Researcher: The target is a DUF952 domain-containing protein from Alphaproteobacteria.

Target sequence: MTAVFKILSLDDWADARRAGVVAPAPIDVKDGCIHLSAEDQVLETARLHFAGRDDLVAVEFAAEDFGDALKWEASRGGALFPHLYAPLPASKAIRARRLSRRISGRYELGEVVS

Starting nanobody, numbered sequentially: QVQLVESGGGSVQAGGSLRLSCVASGDTSILQGMGWFRQAPGKEREGVAALFTSDGTTYYADSVKGRFTVSLDNAKNTVYLQMNSLKPEDTALYYCAANLLASKRLLLSEVYAYWGQGTQVTVSA

Co-folded model of the target and the binder:
């Protein structure tokens, strides 16, 4: 099982569970795919694109659940990032963990939330 | 949080016409594309016609080009499928679908997040 992650606000994750699907971020809508992170990319993604936020969760999914709709494509720096060319059902989430921001501003994975 | 309800299906003789409607309700402002799919008994569901909600650009399966027209009435949150010159091979359950991404793959069922229950179209020889 290969873990992939979507960073969401707590409110957006609650909305996704009610709606059954994760709402695409504006960049996801524009690019036509849902941007996800690998396990070793998620904290850097939080640091680079979500800095200063205290309301974030990293929601874990299994890459294998999406078949050919999940593609690993080069992005910033040439590294491969998982892009999902299909909806992201909330029901496929394995777990959600708080992204805790330390006083230094660094993110770490925190407690499991629902 | 988006619901899709199809109507307008029925039985017609070959050469006839039908107009299908699909009313979207709920959080419709997030929709980026809408389309029509069909499934005949024993066959896979296939894309028929679709459009982008932003600019109205349309896509059609080769088997329906020139005969079917997809259109959108934004004020009513309704997408239509005008079907002319119907043939028996057009007989199928027709589904309305909506997607959340600005995808050009609008005739592929896998890109769609929301689906209606379907409306039956039967074309007799």
């Amino acid at each position: 099982m290969t873990a992939v992650f979507k960073i969401l606000s707590l409110d957006d994750w609650a909305d996704a569970r009610r709606a059954g699907v994760v709402a695409p971020a504006p960049i996801d809508v524009k690019d036509g795919c849902i941007h996800l992170s690998a396990e070793d990319q998620v904290l850097e993604t939080a640091r680079l694109h979500f800095a200063g936020r205290d309301d974030l969760v990293a929601v874990e999914f299994a890459a294998e659940d999406f078949g050919d709709a999940l593609k690993w494509e080069a992005s910033r720096g040439g590294a491969l990032f998982p892009h999902l060319y299909a909806p992201l059902p909330a029901s496929k989430a394995i777990r959600a963990r708080r992204l805790s921001r330390r006083i230094s501003g660094r993110y770490e994975l925190g407690e499991v939330v629902s | 949080q988006v619901q899709l309800v199809e109507s307008g299906g029925g039985s017609v003789q070959a050469g006839g016409s039908l107009r299908l409607s699909c009313v979207a309700s709920g959080d419709t402002s997030i929709l980026q594309g809408m389309g029509w799919f069909r499934q005949a008994p024993g066959k896979e569901r296939e894309g028929v016609a679709a459009l982008f909600t932003s600019d109205g650009t349309t896509y059609y399966a080769d088997s329906v080009k020139g005969r079917f027209t997809v259109s959108l009435d934004n004020a009513k949150n309704t997408v239509y499928l005008q079907m002319n010159s119907l043939k028996p091979e057009d007989t199928a359950l027709y589904y309305c679908a909506a997607n959340l991404l600005a995808s050009k793959r609008l005739l592929l069922s896998e890109v769609y997040a929301y689906w209606g229950q379907g409306t039956q179209v039967t074309v007799s020889a």

Modeller: All structures and binding changes here are computed predictions, not experimental observations.

Researcher: What do M34R and E110R do to the nanobody? Its Met34, in CDR1, has no stable target contact, while Glu110, in CDR3, grazes target Tyr85, Ala86 and Pro87.

Modeller: The pair is predicted to impair binding, so the starting design remains the parent sequence. The mutant has no reliable placement on the target, and neither change can be blamed individually.

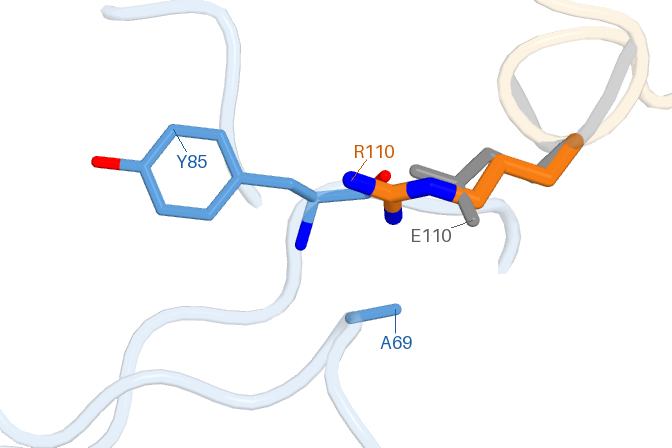
E110R overlaid on the parent's pose, with the old side chain gray, the new one orange, and target Ala69 and Tyr85 blue. Only one of the repeated predictions is pictured each time, with dashes for its possible hydrogen bonds; the description keeps to bonds found in a majority of the models.

Researcher: How about T57S in CDR2, with N99S and A102D in CDR3? Of these, only Ala102 has a steady contact, a backbone-to-backbone hydrogen bond with target Val29.

Modeller: This mutant ranks better and becomes the parent sequence. Both serines lack lasting contacts, and Asp102 keeps the hydrogen bond, which needs no particular side chain. The contacts don't explain the gain.

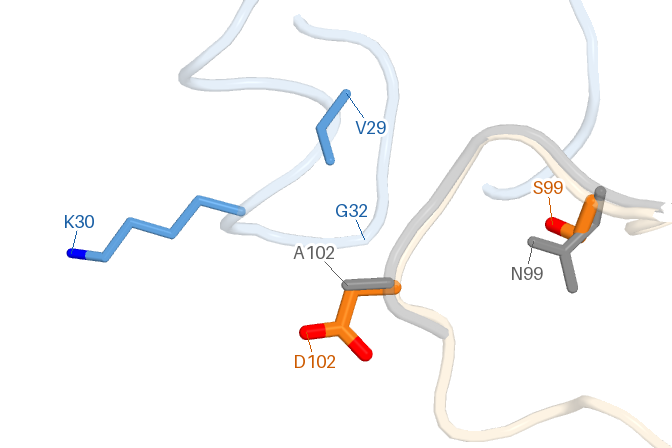
A102D and N99S with target Val29, Lys30 and Gly32.

Researcher: Take L101K, S103D and Y112F, all in CDR3. Leu101 rests against target Pro24, Gly32 and Cys33, Ser103 brushes target Gly32, and Tyr112 skims target Pro87.

Modeller: They are computed to be strongly unfavorable and are dropped. The binding pose becomes uncertain. Putting a charged lysine in leucine's snug, largely nonpolar site could be costly, though the other changes may contribute.

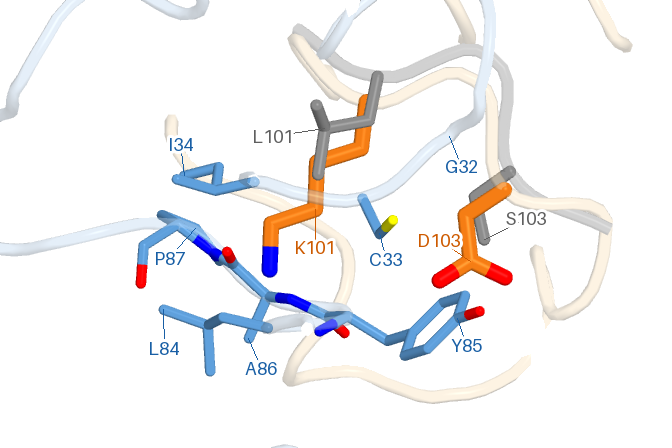
L101K and S103D overlaid on the parent's pose, with target Gly32, Cys33, Ile34 and Leu84 through Pro87.

Researcher: And L100A with V111T? In CDR3, Leu100 lies against target Pro24, and Val111 lightly touches target Tyr85, Ala86 and Pro87.

Modeller: The mutant ranks far worse, with no dependable pose, so the parent sequence stays. Alanine may be too short to cover the proline ring, and threonine also makes position 111 more polar.

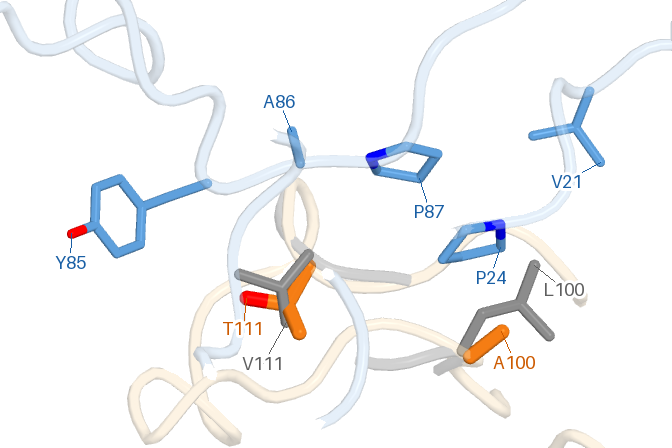
L100A and V111T overlaid on the parent's pose, with target Val21, Pro24 and Tyr85 through Pro87.

Researcher: What about E110R alone? In the current parent sequence, Glu110 sits against target Ala69.

Modeller: It is predicted to diminish binding and isn't kept. Reversing this charge is unfavorable in this background, but without a trustworthy pose the contacts can't say why.

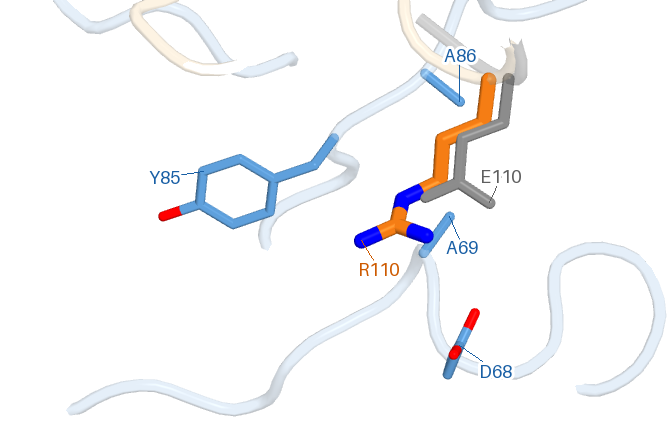
E110R with target Asp68, Ala69, Tyr85 and Ala86.

Researcher: Consider L100R and Y114L in CDR3, where Leu100 covers target Pro24 and Tyr114 just reaches target Val21.

Modeller: Predicted binding is greatly impaired, and both are discarded. No clear pose emerges. Arginine offers length, but its charged tip may suit a proline ring less well than leucine's compact hydrocarbon does.

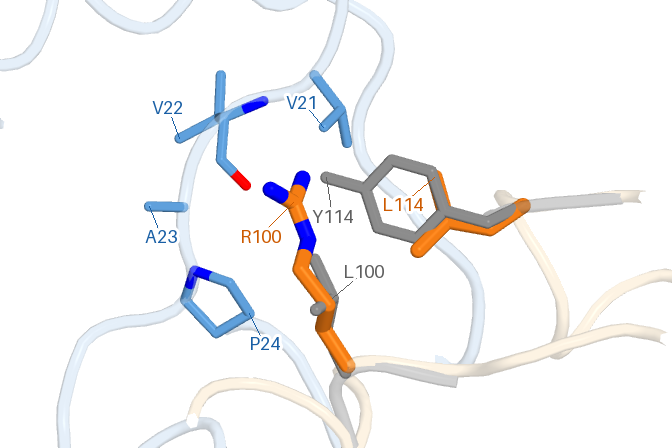
L100R and Y114L overlaid on the parent's pose, with target Val21 through Pro24.

Researcher: And M34R alone, at that CDR1 position with no stable target contact?

Modeller: It is predicted to improve binding and joins the parent sequence. Arg34 makes no steady contact either, so any benefit is presumably indirect, perhaps through the nanobody's loop conformation.

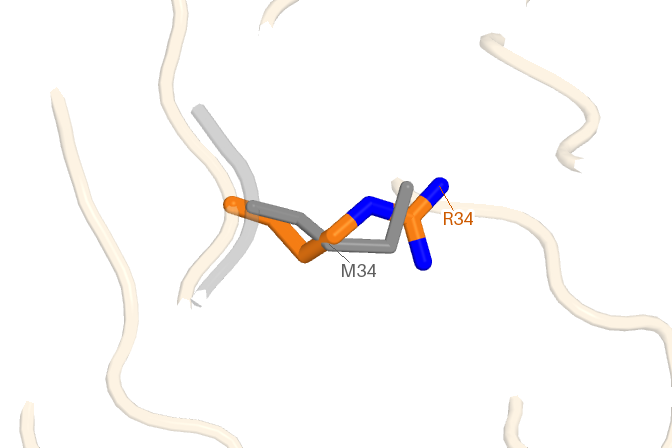
M34R, with no target residue close enough to draw.

Researcher: How does T53I fare with E110R? Thr53, in CDR2, has no lasting target contact, and Glu110 still meets target Ala69.

Modeller: The pair ranks much worse and is set aside. The complex is too uncertain to show what either new side chain does.

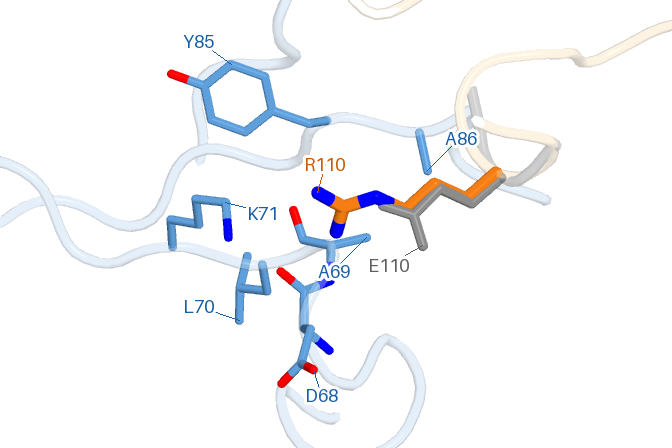
E110R overlaid on the parent's pose, with target Asp68 through Lys71, Tyr85 and Ala86.

Researcher: What of L101F, Y112G and A113V in CDR3? Leu101 nestles among target Pro24, Asp28, Gly32, Cys33 and Ile34. Tyr112 grazes target Pro87, while Ala113 presses against it.

Modeller: These are predicted to diminish binding sharply, and none is retained. The placement is unreliable. Phenylalanine and valine are nonpolar but may crowd sites that fit leucine and alanine, while glycine could loosen the loop.

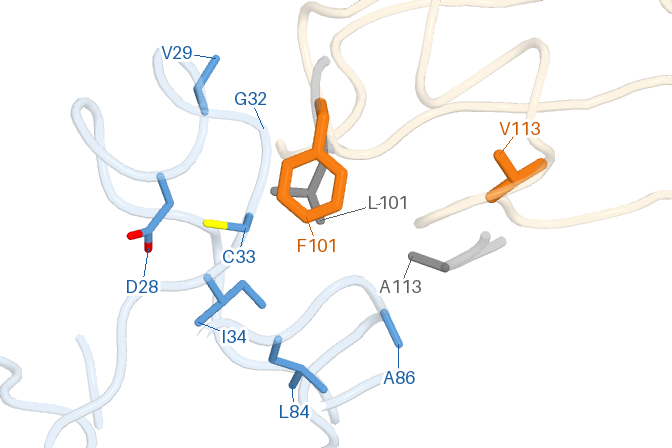
L101F and A113V with target Asp28, Val29, Gly32, Cys33, Ile34, Leu84 and Ala86.

Researcher: Suppose I30S in CDR1 accompanies T53I and E110R. Ile30 and Thr53 have no steady contacts, and Glu110 adjoins target Ala69.

Modeller: That is computed to be highly unfavorable, leaving the parent sequence unchanged. The pose is unresolved, and adding Ser30 doesn't rescue the other two changes.

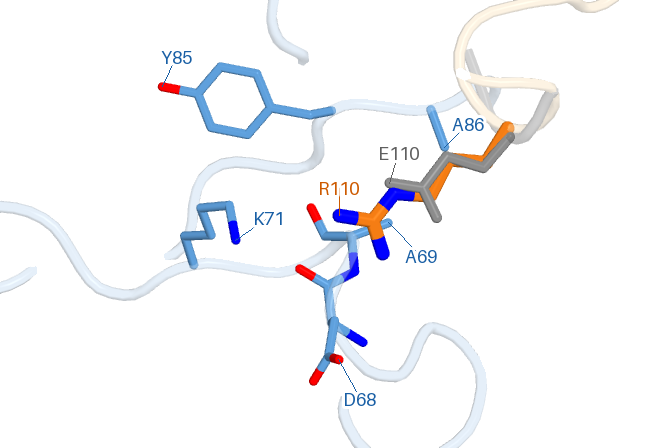
E110R overlaid on the parent's pose, with target Asp68, Ala69, Lys71, Tyr85 and Ala86.

Researcher: And S29L with E110R? The nanobody's Ser29, in CDR1, has no persistent contact, unlike Glu110 against target Ala69.

Modeller: This mutant ranks far worse and is dropped. It has no well-defined pose, so the contacts offer no explanation.

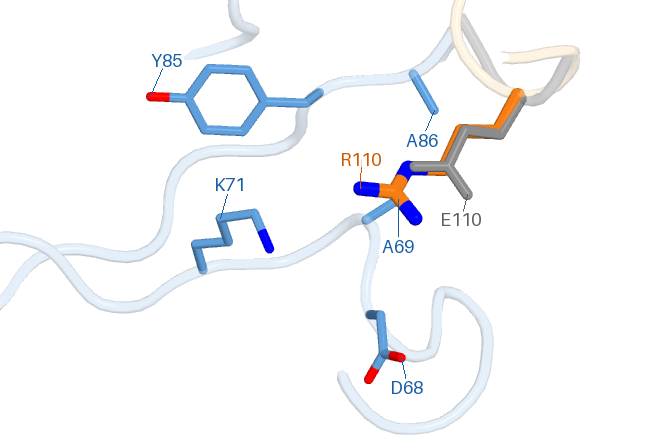
E110R overlaid on the parent's pose, beside target Asp68, Ala69, Lys71, Tyr85 and Ala86.

Researcher: What happens with L100I and A113P? Leu100 and Ala113 lean on target Pro24 and Pro87, respectively.

Modeller: Together they are predicted to impair binding severely, so neither stays. The docking is uncertain. Isoleucine branches closer to the backbone than leucine, and proline restricts the backbone and removes its amide hydrogen, so either could distort CDR3.

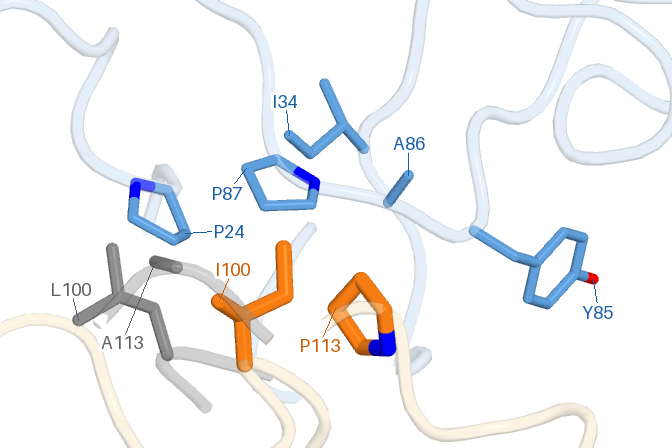
L100I and A113P with target Pro24, Ile34 and Tyr85 through Pro87.

Researcher: Take T53I, R105D and E110R. Thr53 has no steady contact, and Glu110 touches target Ala69. Arg105, in CDR3, lies against target Tyr85, near the like charge of target Lys71.

Modeller: The combination ranks much worse and isn't adopted. No credible pose appears. Aspartate might relieve repulsion from the lysine, but any such benefit doesn't rescue this mutant.

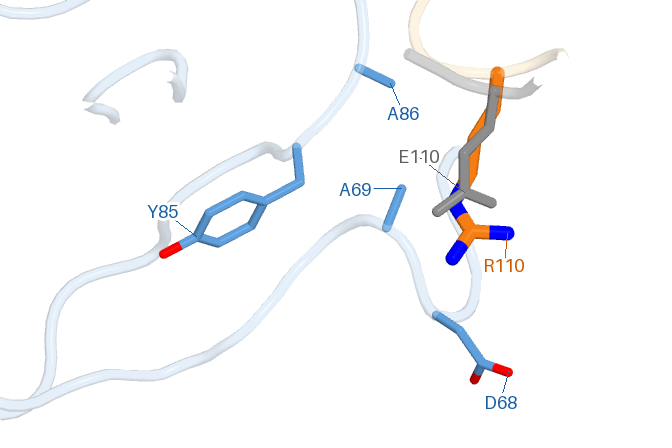
E110R near target Asp68, Ala69, Tyr85 and Ala86.

Researcher: How about F52R with E110R? Phe52, in CDR2, has no stable target contact, while Glu110 rests on target Ala69.

Modeller: The pair is predicted to boost binding, and both enter the parent sequence. Arg110 keeps the Ala69 contact, and Arg52 makes no steady one. Nanobody Leu101 gains target Ala86, while Arg105 leaves target Tyr85. The interface may have shifted a little, and Arg110's value seems to depend on the surrounding sequence.

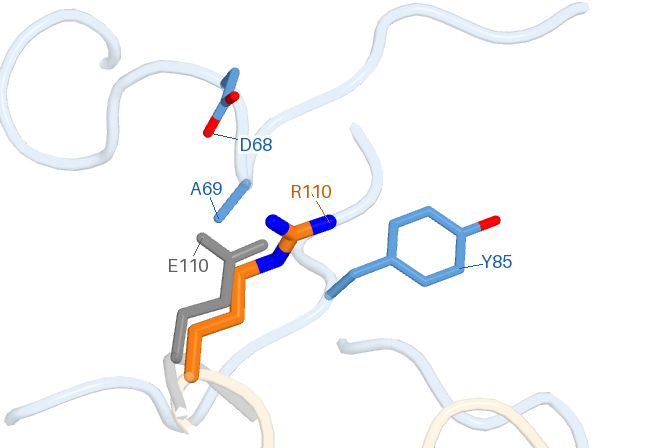
E110R with target Asp68, Ala69 and Tyr85.

Researcher: What about S29L in CDR1, with R105D and L108D in CDR3? None of these nanobody residues now contacts the target steadily.

Modeller: This set is computed to be favorable and becomes the parent sequence. The replacements have no lasting contacts either, but Arg110 now forms a salt bridge with target Asp68. The added negative charges might help position CDR3, though no single change can be credited.

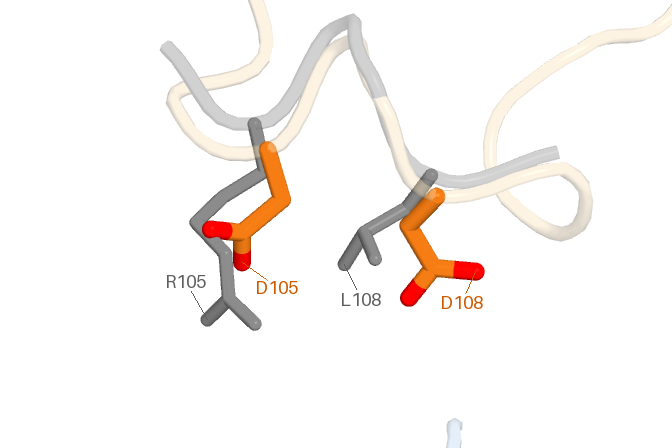
R105D and L108D, with no target residue close enough to draw.

Researcher: And L101W with V111E? Leu101 fits against target Pro24, Asp28, Gly32, Cys33 and Ala86, and Val111 brushes target Tyr85 through Pro87.

Modeller: Predicted binding is greatly diminished, so the parent sequence stands. The pose is indeterminate. Tryptophan may overfill leucine's site, and glutamate brings charge beside a mostly nonpolar stretch.

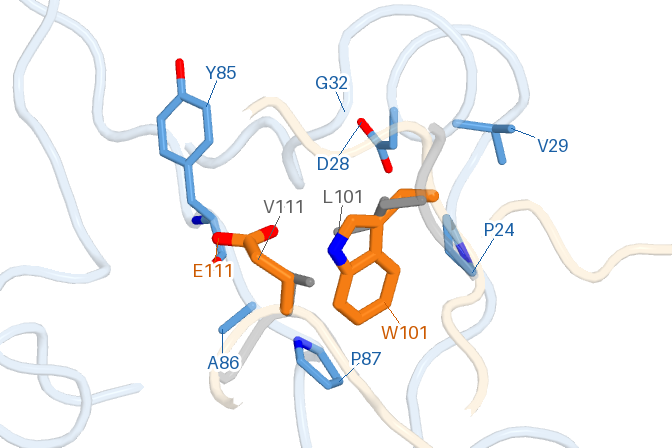
L101W and V111E overlaid on the parent's pose, with target Pro24, Asp28, Val29, Gly32 and Tyr85 through Pro87.

Researcher: Consider S103N, R110K and Y112P. Ser103 and Tyr112 skim target Gly32 and Pro87, respectively, and Arg110 pairs with target Asp68.

Modeller: They rank far worse and are discarded. No reliable placement remains. Lysine keeps the charge but lacks arginine's reach and forked hydrogen-bonding tip, although proline disturbing the loop could equally explain the loss.

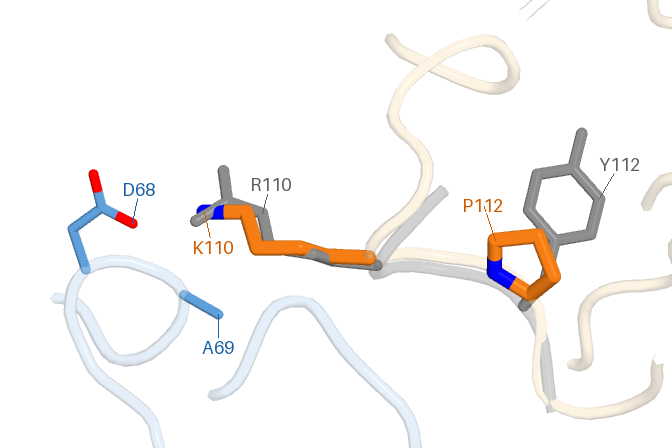
R110K and Y112P overlaid on the parent's pose, with target Asp68 and Ala69.

Researcher: What do D108L, R110N and V111M do? Asp108 has no steady contact, Arg110 bridges to target Asp68, and Val111 grazes target Tyr85 through Pro87.

Modeller: They are predicted to impair binding and aren't kept. Leu108 makes no stable contact, and Asn110 only brushes target Ala69 and Tyr85 through Pro87. Met111 settles against target Tyr85, and Asp102 gains packing with target Val29. Losing the salt bridge plausibly outweighs those additions.

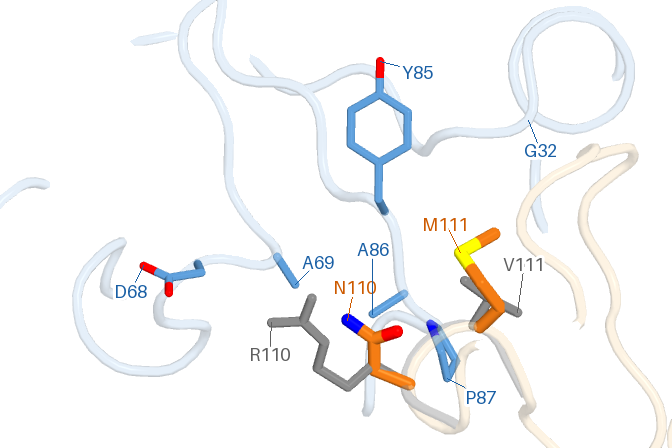
R110N and V111M with target Gly32, Asp68, Ala69 and Tyr85 through Pro87.

Researcher: Which design is best overall?

Modeller: The one carrying S29L, M34R, F52R, T57S, N99S, A102D, R105D, L108D and E110R. It ranks far better than the start, and its interface is predicted with confidence.

Its sequence is: QVQLVESGGGSVQAGGSLRLSCVASGDTLILQGRGWFRQAPGKEREGVAALRTSDGSTYYADSVKGRFTVSLDNAKNTVYLQMNSLKPEDTALYYCAASLLDSKDLLDSRVYAYWGQGTQVTVSA

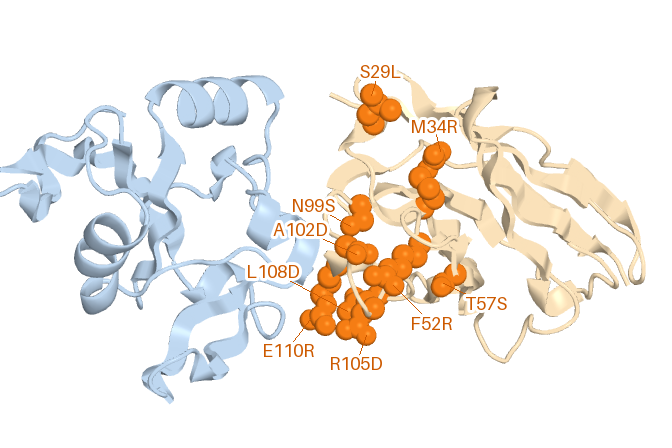
The whole final complex, with the target pale blue, the nanobody pale orange, and side chains that differ from the start as orange spheres.

Researcher: What does this target want from a binder?

Modeller: The predictions favor an interface carried by CDR3, with moderately sized nonpolar side chains at its center. Leu100 covers target Pro24, Leu101 fits among target Pro24, Asp28, Gly32, Cys33 and Ala86, and small Ala113 meets target Pro87. Position 102 bonds to target Val29 through its backbone, whether alanine or aspartate. Nanobody Gln1 and Gln32 add contacts with target Ala19 and Val29, respectively.

Arginine at 110 can pair with target Asp68, but is favored only in the right background, here including Arg34 and Arg52. Positions without direct contacts therefore matter too. The predictions argue against charging, enlarging or reshaping the two leucines, replacing Ala113, or putting glycine or proline at 112, although those changes all come in combinations, leaving their individual costs uncertain.